Substitutions in a minibinder against a glycine cleavage system repressor

The target was the glycine cleavage system transcriptional repressor from Moritella, possibly a single domain of it. Its site centred on an exposed strand edge and a neighbouring helix. The starting binder, 94 residues long, laid its fifth strand along that edge and its helix alongside.

Target sequence: MTQNLVITALGSNSPGIVHKLIGHVSNCGCNIVDSRLAIFGNEFTLIMLLSGEWNAIIQLESSLPIKSQELDLITMMKRTERHEPISYDHTIEVEVTIPDATGIIEKFTLFFTNNNLNLAGLRSEILTAADNSDILKAHFTLNTTSDCDLAVLKSELSGLCTILNAEYHFTVDNKVITA

Starting binder: SNDIEIEIEILEPYYDEYEEAMVYPLTMTVSHPDQGSAYAEIEIKRYKDGSPAQIIPLKFYDVPNTEEGRAFQALVFDIAMMVSDLYLEEVLNQ

Predicted structure:
């Protein structure tokens, strides 16, 4: 039976660390479905979705803690029962136009987080108006993983934009989102 | 068995106002006629204080669950690290 396992790794980015870790996963007989590696300065992080036969997953689960010590990594593992991509009910696009100020983006991302929206994309630019003032134009692409009351969401967004003196556009993709 | 095709596209750099960082994106596709393919949207970042970052989201397609398929995946990770490290060096030397 094919099983799924999510693993994460954190530690210092030493020479060959990725090669050694991936080699160990491969030697246990696990296949890599998806991964995200990030290096910030000299700090290494990795998350992977793995698949394998039951015995390969057990082999990795039993051996990874020791291998982690050998590589000086902190690792965590979690079994998962699903192999399907996240299915979203709606894609929501929000564009705001607001005088540039510190912390504007964070106010909107906090609002989206508090409403259980997945931030799928963010673009922004600074535009200079005719009076030489700076205008922030931000475009947020959002997905929902639950039944979201779009009317309530739009009403609450409108309230936030009123408080911030922001102009906004709110669009729901009329086409069913495939992901 | 070693007929790997690698396609790399350097994308236009941009400044991320939220992170206060220059972002140097590229895409990488690695294909093998028998072992499937892999895709990465690699980003090199340079923050205002000069600190670097490398982001490597790597996804695999149609890779068989065999010793040969797993070897292909391991090779792809090595290639991705090499490409990312080389571009980081280029970014830091400009």
């Amino acid at each position: 039976m094919t099983q799924n396992l999510v693993i994460t790794a954190l530690g210092s980015n030493s020479p060959g660390i990725v090669h050694k870790l991936i080699g160990h996963v491969s030697n246990c007989g696990c296949n890599i479905v998806d991964s995200r590696l990030a290096i910030f300065g000299n700090e290494f992080t990795l998350i992977m979705l793995l698949s394998g036969e039951w015995n390969a997953i057990i082999q990795l689960e039993s051996s990874l803690p020791i291998k982690s010590q050998e590589l000086d990594l902190i690792t965590m593992m979690k079994r998962t029962e699903r192999h399907e991509p996240i299915s979203y009910d709606h894609t929501i696009e929000v564009e705001v136009t607001i005088p540039d100020a510190t912390g504007i983006i964070e106010k909107f991302t906090l609002f989206f987080t508090n409403n259980n929206l997945n931030l799928a994309g963010l673009r922004s630019e600074i535009l200079t108006a005719a009076d030489n003032s700076d205008i922030l134009k931000a475009h947020f692409t959002l997905n929902t993983t639950s039944d979201c009351d779009l009317a309530v969401l739009k009403s609450e967004l409108s309230g936030l934009c009123t408080i911030l003196n922001a102009e906004y556009h709110f669009t729901v993709d009329n086409k069913v989102i495939t992901a | 068995s070693n007929d790997i095709e690698i396609e790399i596209e350097i994308l236009e750099p941009y400044y991320d106002e939220y992170e206060e960082a220059m972002v140097y994106p590229l895409t990488m596709t690695v294909s093998h006629p028998d072992q499937g393919s892999a895709y990465a949207e690699i980003e090199i970042k340079r923050y205002k204080d000069g600190s670097p970052a490398q982001i490597i989201p790597l996804k695999f397609y149609d890779v068989p669950n065999t010793e040969e398929g797993r070897a292909f995946q391991a090779l792809v990770f090595d290639i991705a690290m090499m490409v990312s490290d080389l571009y980081l060096e280029e970014v830091l030397n400009q």

All structures and outcomes here were computed, and none was measured in an assay. Each mutant was made from, and compared with, the best binder so far, called the working design.

The Tyr18Phe mutant was predicted to bind about as well as the starting design. Tyr18, in a binder loop, had no lasting contact with the target. Phenylalanine, lacking the hydroxyl, rested against target Arg123 without evident benefit. It was not kept.

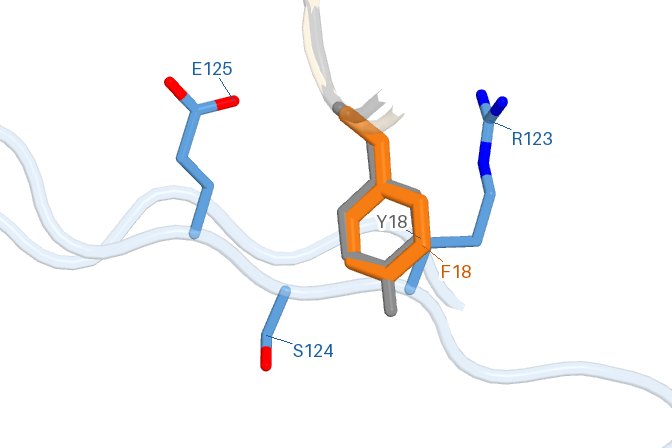
Tyr18Phe near target Arg123, Ser124 and Glu125, with the old binder overlaid on the new pose, the old side chain gray, the new one orange and target residues blue. Each close-up shows one of several predicted models, with close polar atoms joined by dashes; the text goes by what most predictions agree on, which may be fewer bonds.

With Glu41Arg, predicted affinity increased, and this mutant became the working design. Neither side chain, on the fourth strand, held a contact with the target. Elsewhere, binder Pro64 and Arg70 gained hydrogen bonds to target Asn31, while binder Pro52 lost its backbone bond to target Gly41 and some packing disappeared. The charge reversal may have acted indirectly, but the contacts did not explain the gain.

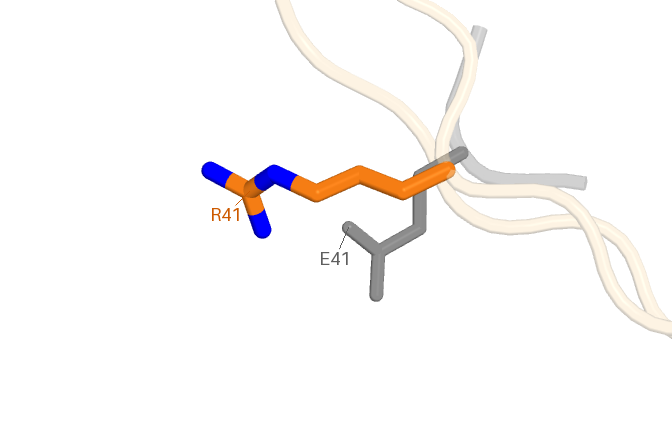
Glu41Arg, with no target residue close enough to be drawn.

When Tyr18Phe was made in this background, the modelled interaction was essentially unaffected. Neither ring settled against the target, so the hydroxyl again seemed to matter little. The working design stayed as it was.

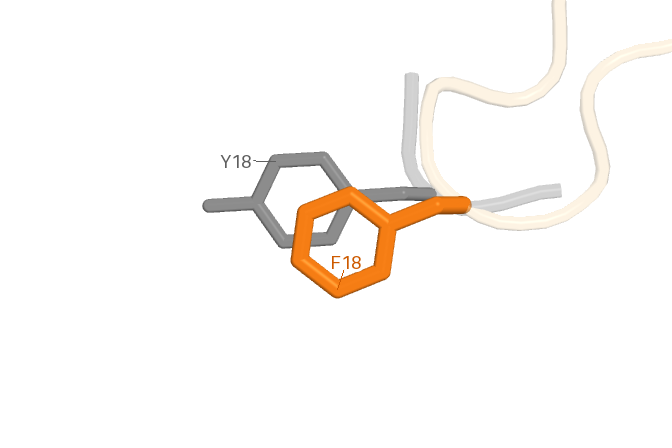
Tyr18Phe, with no target residue near enough to show.

Pro52Val/Lys59Arg/Phe77Met produced roughly equivalent computed binding and was not kept. On the fifth strand, valine only grazed the target, as proline had, and Arg59 preserved lysine's salt bridge to target Asp34. In the binder helix, Phe77 had lain against target Ile22, Ile32 and Ser35, whereas methionine reached only Ile22. A flexible hydrophobic side chain seemed tolerable there, at least in this combination.

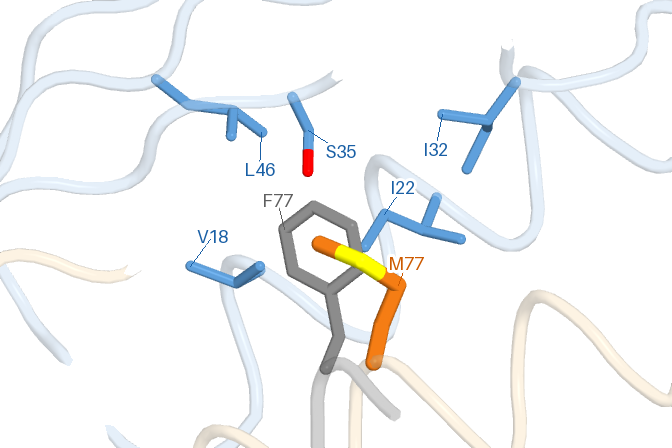
Phe77Met among target Val18, Ile22, Ile32, Ser35 and Leu46.

Tyr18Phe/Pro52Val/Ala74Val was predicted to leave the binder better able to bind, and became the working design. Phe18 now met target Leu122, while Val52 remained peripheral. In the helix, Ala74 had scarcely reached target Ile22, and the larger valine packed against it. Binder Asn65 also gained contacts with target Gly29 and Asn31, as Pro64 and Arg70 lost their bonds to Asn31. Filling a hydrophobic gap at 74 was a plausible contribution, since the other substitutions had appeared in neutral mutants, but it was never tested alone.

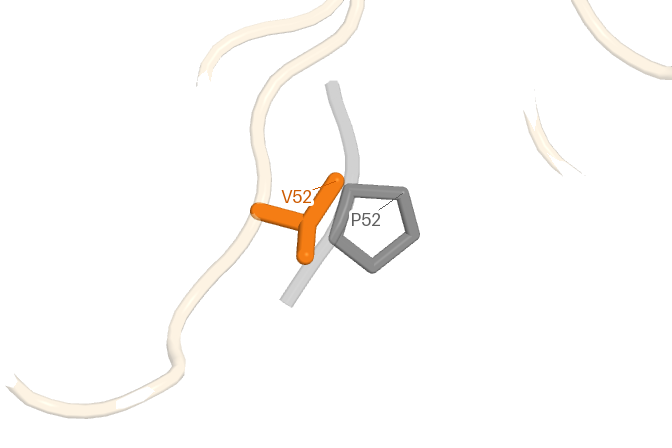
Pro52Val, with no target residue within drawing distance.

Arg41Asp/Ala53Arg/Leu58Tyr was a worse binder in the prediction and was dropped. Aspartate removed a positive charge that by then lay near target Arg123, and Arg53 leaned on target Phe40 as alanine had. Tyr58 kept the backbone pairing with target Ser35 but lost leucine's additional hydrogen bond to it. The pose shifted, and binder Phe60 lost its backbone bond to target Val33. The bulky ring may have disturbed the paired strands, although three changes shared the result.

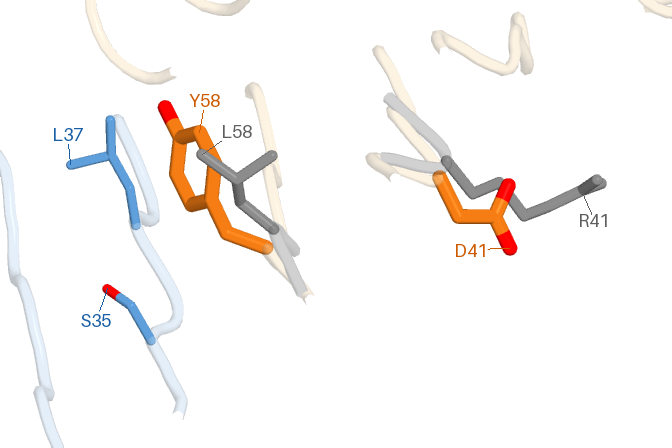
Leu58Tyr and Arg41Asp, with target Ser35 and Leu37 and the old binder overlaid on the new pose.

For Tyr14Ser/Arg41Met/Phe60Asn, computed affinity decreased, and the mutant was set aside. Tyr14, on the second strand, had rested on target Arg123, a contact serine did not make. Met41 made no lasting contact. Asn60 kept the backbone bond to target Val33 but replaced the ring's packing against target Ile32 with a hydrogen bond to its backbone. Losing two aromatic contacts may have cost more than that bond returned.

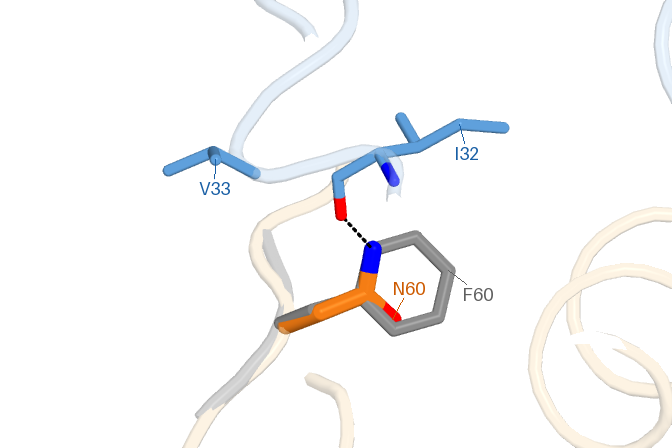
Phe60Asn beside target Ile32 and Val33, with the old binder overlaid on the new pose.

The predicted interaction was little changed by Glu17Arg/Phe60Leu/Arg70Gln, which was not kept. Loop residue 17 traded contact with target Ser124 for a salt bridge to target Asp100. Leu60 preserved both the Ile32 packing and the Val33 bond, suggesting that an aliphatic side chain could serve. In the helix, Gln70 still touched target Ser26 but lost arginine's hydrogen bond to it and its reach to Gly29 and Cys30. Binder Gln73 gained hydrogen bonds nearby while Asn65 lost its contacts, so gains and losses may have cancelled.

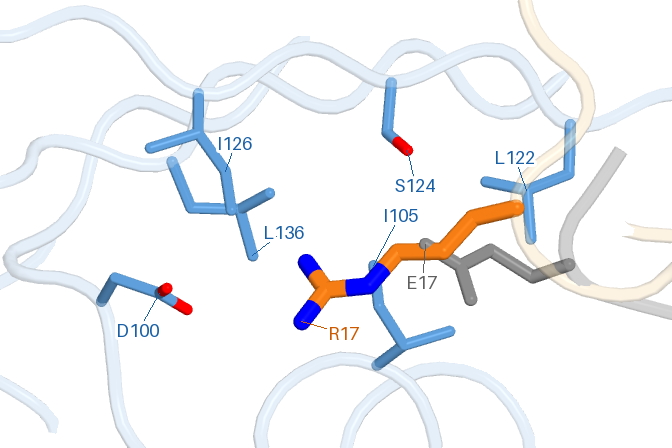
Glu17Arg with target Asp100, Ile105, Leu122, Ser124, Ile126 and Leu136.

Leu58Phe produced looser predicted binding and was discarded. Like tyrosine, phenylalanine kept the backbone pairing with target Ser35 but lost the additional bond to it, and binder Phe60 again lost its bond to target Val33. This single substitution supported the inference that an aromatic ring at 58 fitted poorly between the partners and loosened the strand pairing.

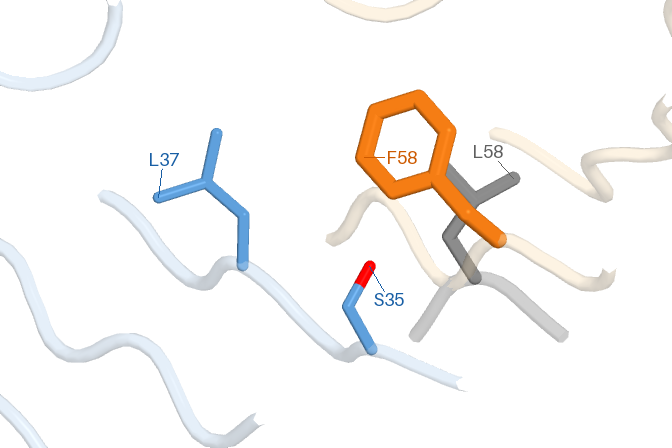
Leu58Phe beside target Ser35 and Leu37.

Phe77Pro was predicted to leave the binder far less able to bind, and was rejected. Proline touched target Ile22 but gave up Ile32 and Ser35. Backbone hydrogen bonds from binder Leu58, Phe60 and Val63 also disappeared, despite a new salt bridge between binder Glu19 and target Arg123. Methionine had lost the same local packing without such a penalty, so the likelier cause was that proline, lacking an amide hydrogen, distorted the helix.

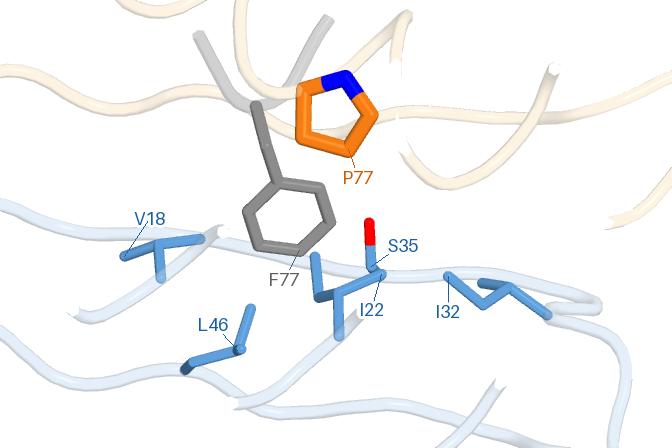
Phe77Pro among target Val18, Ile22, Ile32, Ser35 and Leu46.

Glu17Arg/Pro57Asp/Phe72Trp was a better binder by computation and became the working design. Arg17 again left target Ser124 for a salt bridge with Asp100, this time also lying against Ile126 and Leu136. On the fifth strand, Pro57 had only brushed the target, whereas aspartate packed against target Arg36 and formed a salt bridge with it. Helix position 72 made no lasting contact with either ring. Complementary charges offered a reasonable explanation, though no substitution was isolated.

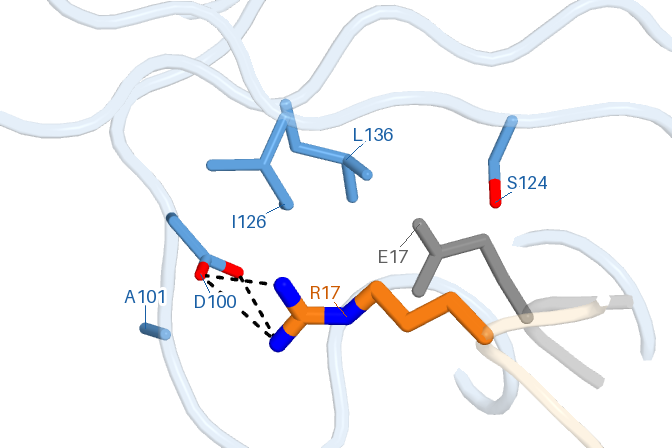
Glu17Arg with target Asp100, Ala101, Ser124, Ile126 and Leu136, the old binder overlaid on the new pose.

With Ile55Asp/Val63Thr/Pro64Ser, modelled affinity fell, and the working design was retained. Ile55 had packed against target Arg36 and Ala38, while aspartate hardly touched the strand and made no bridge to that arginine. In the following loop, Thr63 lost valine's backbone bond to target Asn31, and position 64 stayed marginal. Binder Asn65 and Arg70 also lost hydrogen bonds. Poorer strand packing and a looser loop could both have contributed.

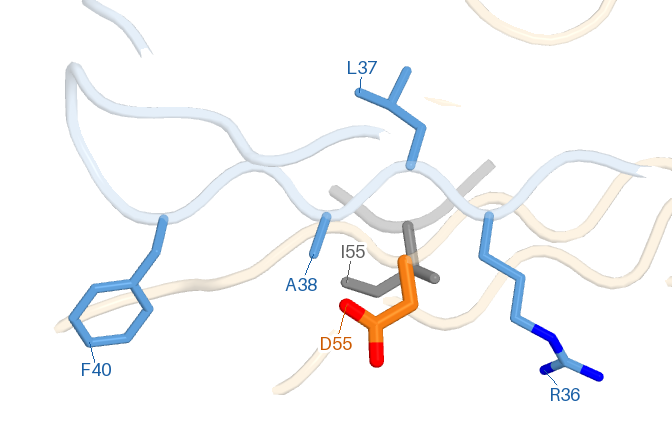
Ile55Asp near target Arg36, Leu37, Ala38 and Phe40.

The modelled interaction was largely unaffected by Lys59Ala, which was not adopted. Truncation removed both the packing and the salt bridge with target Asp34, while binder Gln54 picked up contact with target Ile39. The bridge therefore seemed dispensable, as ion pairs often are when water competes for both charges.

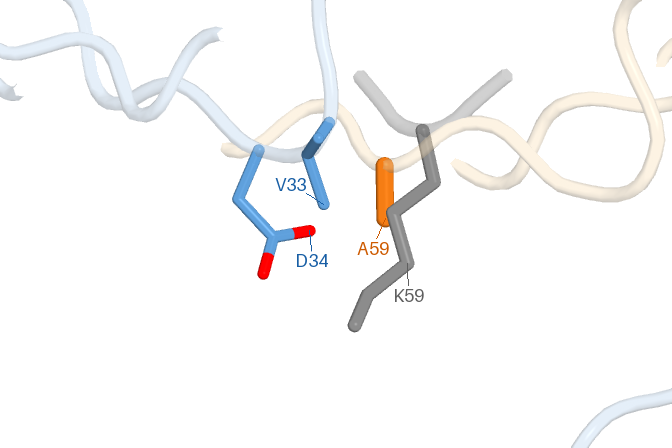
Lys59Ala beside target Val33 and Asp34.

Ala71Pro produced about equivalent predicted binding and was not kept. Both residues only skimmed target Ser26. Binder Phe77 lost contact with target Ile32, while Gln54 and Gln73 gained some packing. Position 71 lay nearer the start of the helix than 77, where a proline is generally easier to accommodate, which may explain the tolerance.

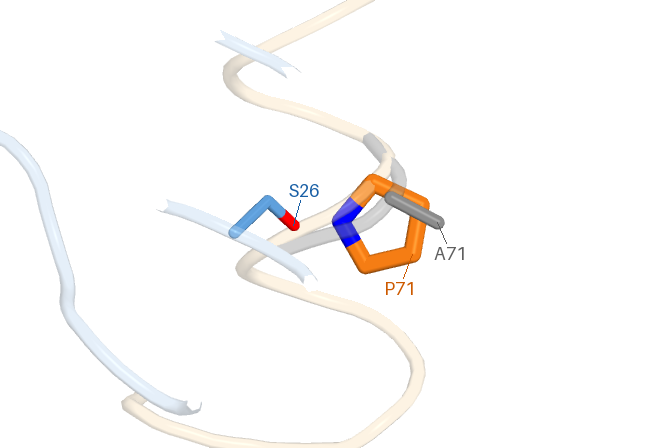
Ala71Pro next to target Ser26.

Ile55Arg/Ile56Glu/Pro64Gly was expected to leave the binder less able to bind, and was dropped. Arg55 lost isoleucine's packing and brought a positive charge to a position that had faced target Arg36. Glu56 kept both backbone pairing and packing with target Leu37, and Gly64 gained a backbone bond to target Asn31. However, the bridge from binder Asp57 to Arg36 broke, and Leu58 and Asn65 lost hydrogen bonds. Charges in place of two strand-favouring isoleucines probably unsettled this stretch.

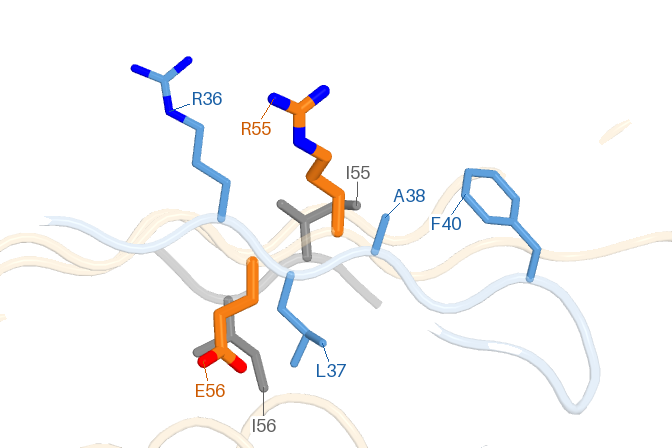
Ile56Glu and Ile55Arg along target Arg36, Leu37, Ala38 and Phe40.

Lys59Glu/Arg70Ala/Asp78Asn was a far worse binder in the model and was rejected. Glu59 lost the bridge to target Asp34, Ala70 lost the hold on target Ser26, Gly29 and Cys30, and Asn78 lost aspartate's hydrogen bond and packing with target His19. The pose shifted, bringing Ala70 against target Thr113 and breaking the binder's Arg17 salt bridge. Since alanine had been tolerated at 59, repulsion from Asp34 or the loss of the helix's polar contacts seemed likelier causes than the missing lysine, but they could not be separated.

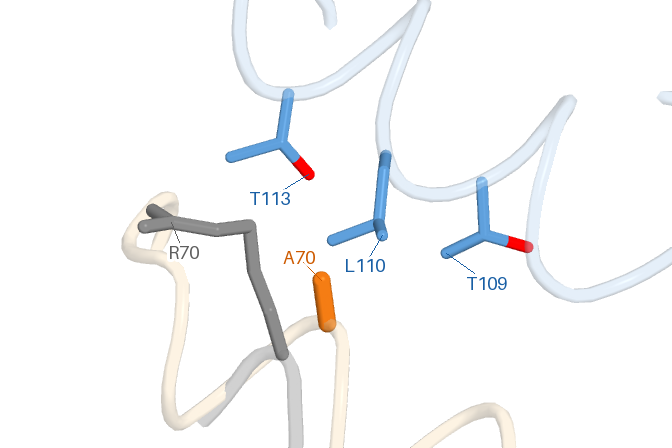
Arg70Ala with target Thr109, Leu110 and Thr113, the old binder overlaid on the new pose.

For Phe18Arg/Ile55Leu/Met81Tyr, predicted affinity declined, and the mutant was not kept. Arg18 abandoned phenylalanine's hydrophobic contacts with target Ile105 and Leu122, and neighbouring Arg17 lost its bridge to target Asp100. Leu55 held target Ala38 but not Arg36. In the helix, Tyr81 kept methionine's contacts with target Val18 and Leu37, adding Ile39 and a hydrogen bond to Asn13. Those additions apparently did not offset the losses in the loop and strand.

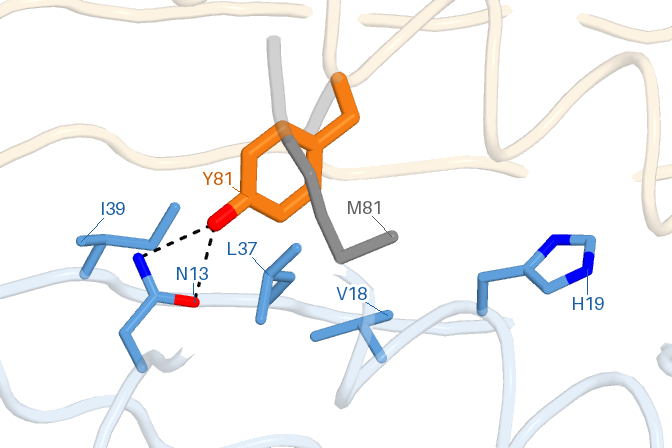
Met81Tyr among target Asn13, Val18, His19, Leu37 and Ile39.

The computed interaction was about the same with Arg17Ala/Phe18Tyr/Asn65Ser, which was not adopted. Ala17 lost the bridge to target Asp100 but formed a backbone bond with Ser124 and lay against Glu125 and Ile126. Tyr18 made only glancing contact, and Ser65 gave up asparagine's hold on target Gly29 and Asn31, while binder Pro64 and Arg70 bonded to Asn31 instead. Both loops seemed able to exchange one set of contacts for another.

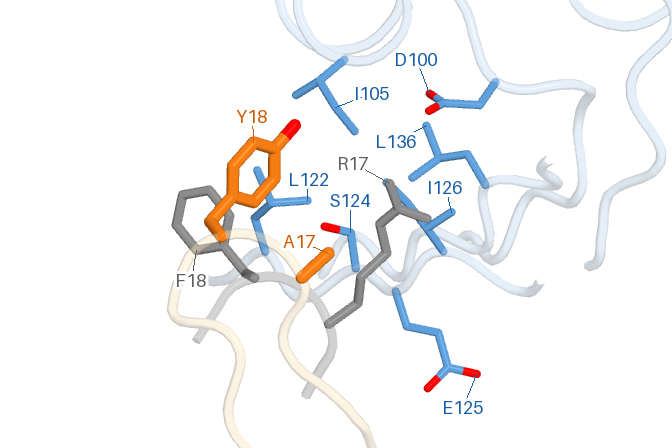
Arg17Ala and Phe18Tyr with target Asp100, Ile105, Leu122, Ser124, Glu125, Ile126 and Leu136.

The best design overall carried Glu17Arg/Tyr18Phe/Glu41Arg/Pro52Val/Pro57Asp/Phe72Trp/Ala74Val. It was predicted to bind far better than the start, with a confidently modelled interface.

Final binder: SNDIEIEIEILEPYYDRFEEAMVYPLTMTVSHPDQGSAYARIEIKRYKDGSVAQIIDLKFYDVPNTEEGRAWQVLVFDIAMMVSDLYLEEVLNQ

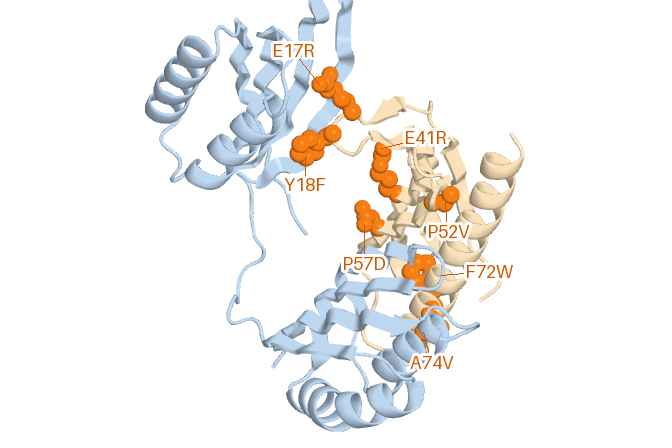
The final complex, with the target pale blue, the binder pale orange and side chains that differ from the start as orange spheres.

The predictions favoured a binder whose positions 54, 56, 58 and 60 paired through the backbone with target Ile39, Leu37, Ser35 and Val33. Along that strand they favoured isoleucine at 55, aspartate at 57 facing target Arg36, leucine at 58 and a hydrophobic residue at 60. In the binder helix, they favoured hydrophobic side chains at 74, 77 and 81 against target Val18, Ile22, Ile32 and Leu37, flanked by arginine or glutamine at 70 near target Ser26 and aspartate at 78 near target His19. Binder Tyr14, Arg17 and Phe18 covered a second patch around target Asp100, Leu122 and Arg123, although 17 and 18 tolerated some change. Arginine at 41 helped for reasons the contacts left unclear, and the salt bridge at 59 was optional.

The clearest things to avoid in these predictions were an aromatic ring at 58 and proline at 77. On weaker evidence, drawn from combined substitutions, they also disfavoured replacing Ile55, putting an acid at 59 opposite target Asp34, and removing the polar contacts at 70 and 78 together.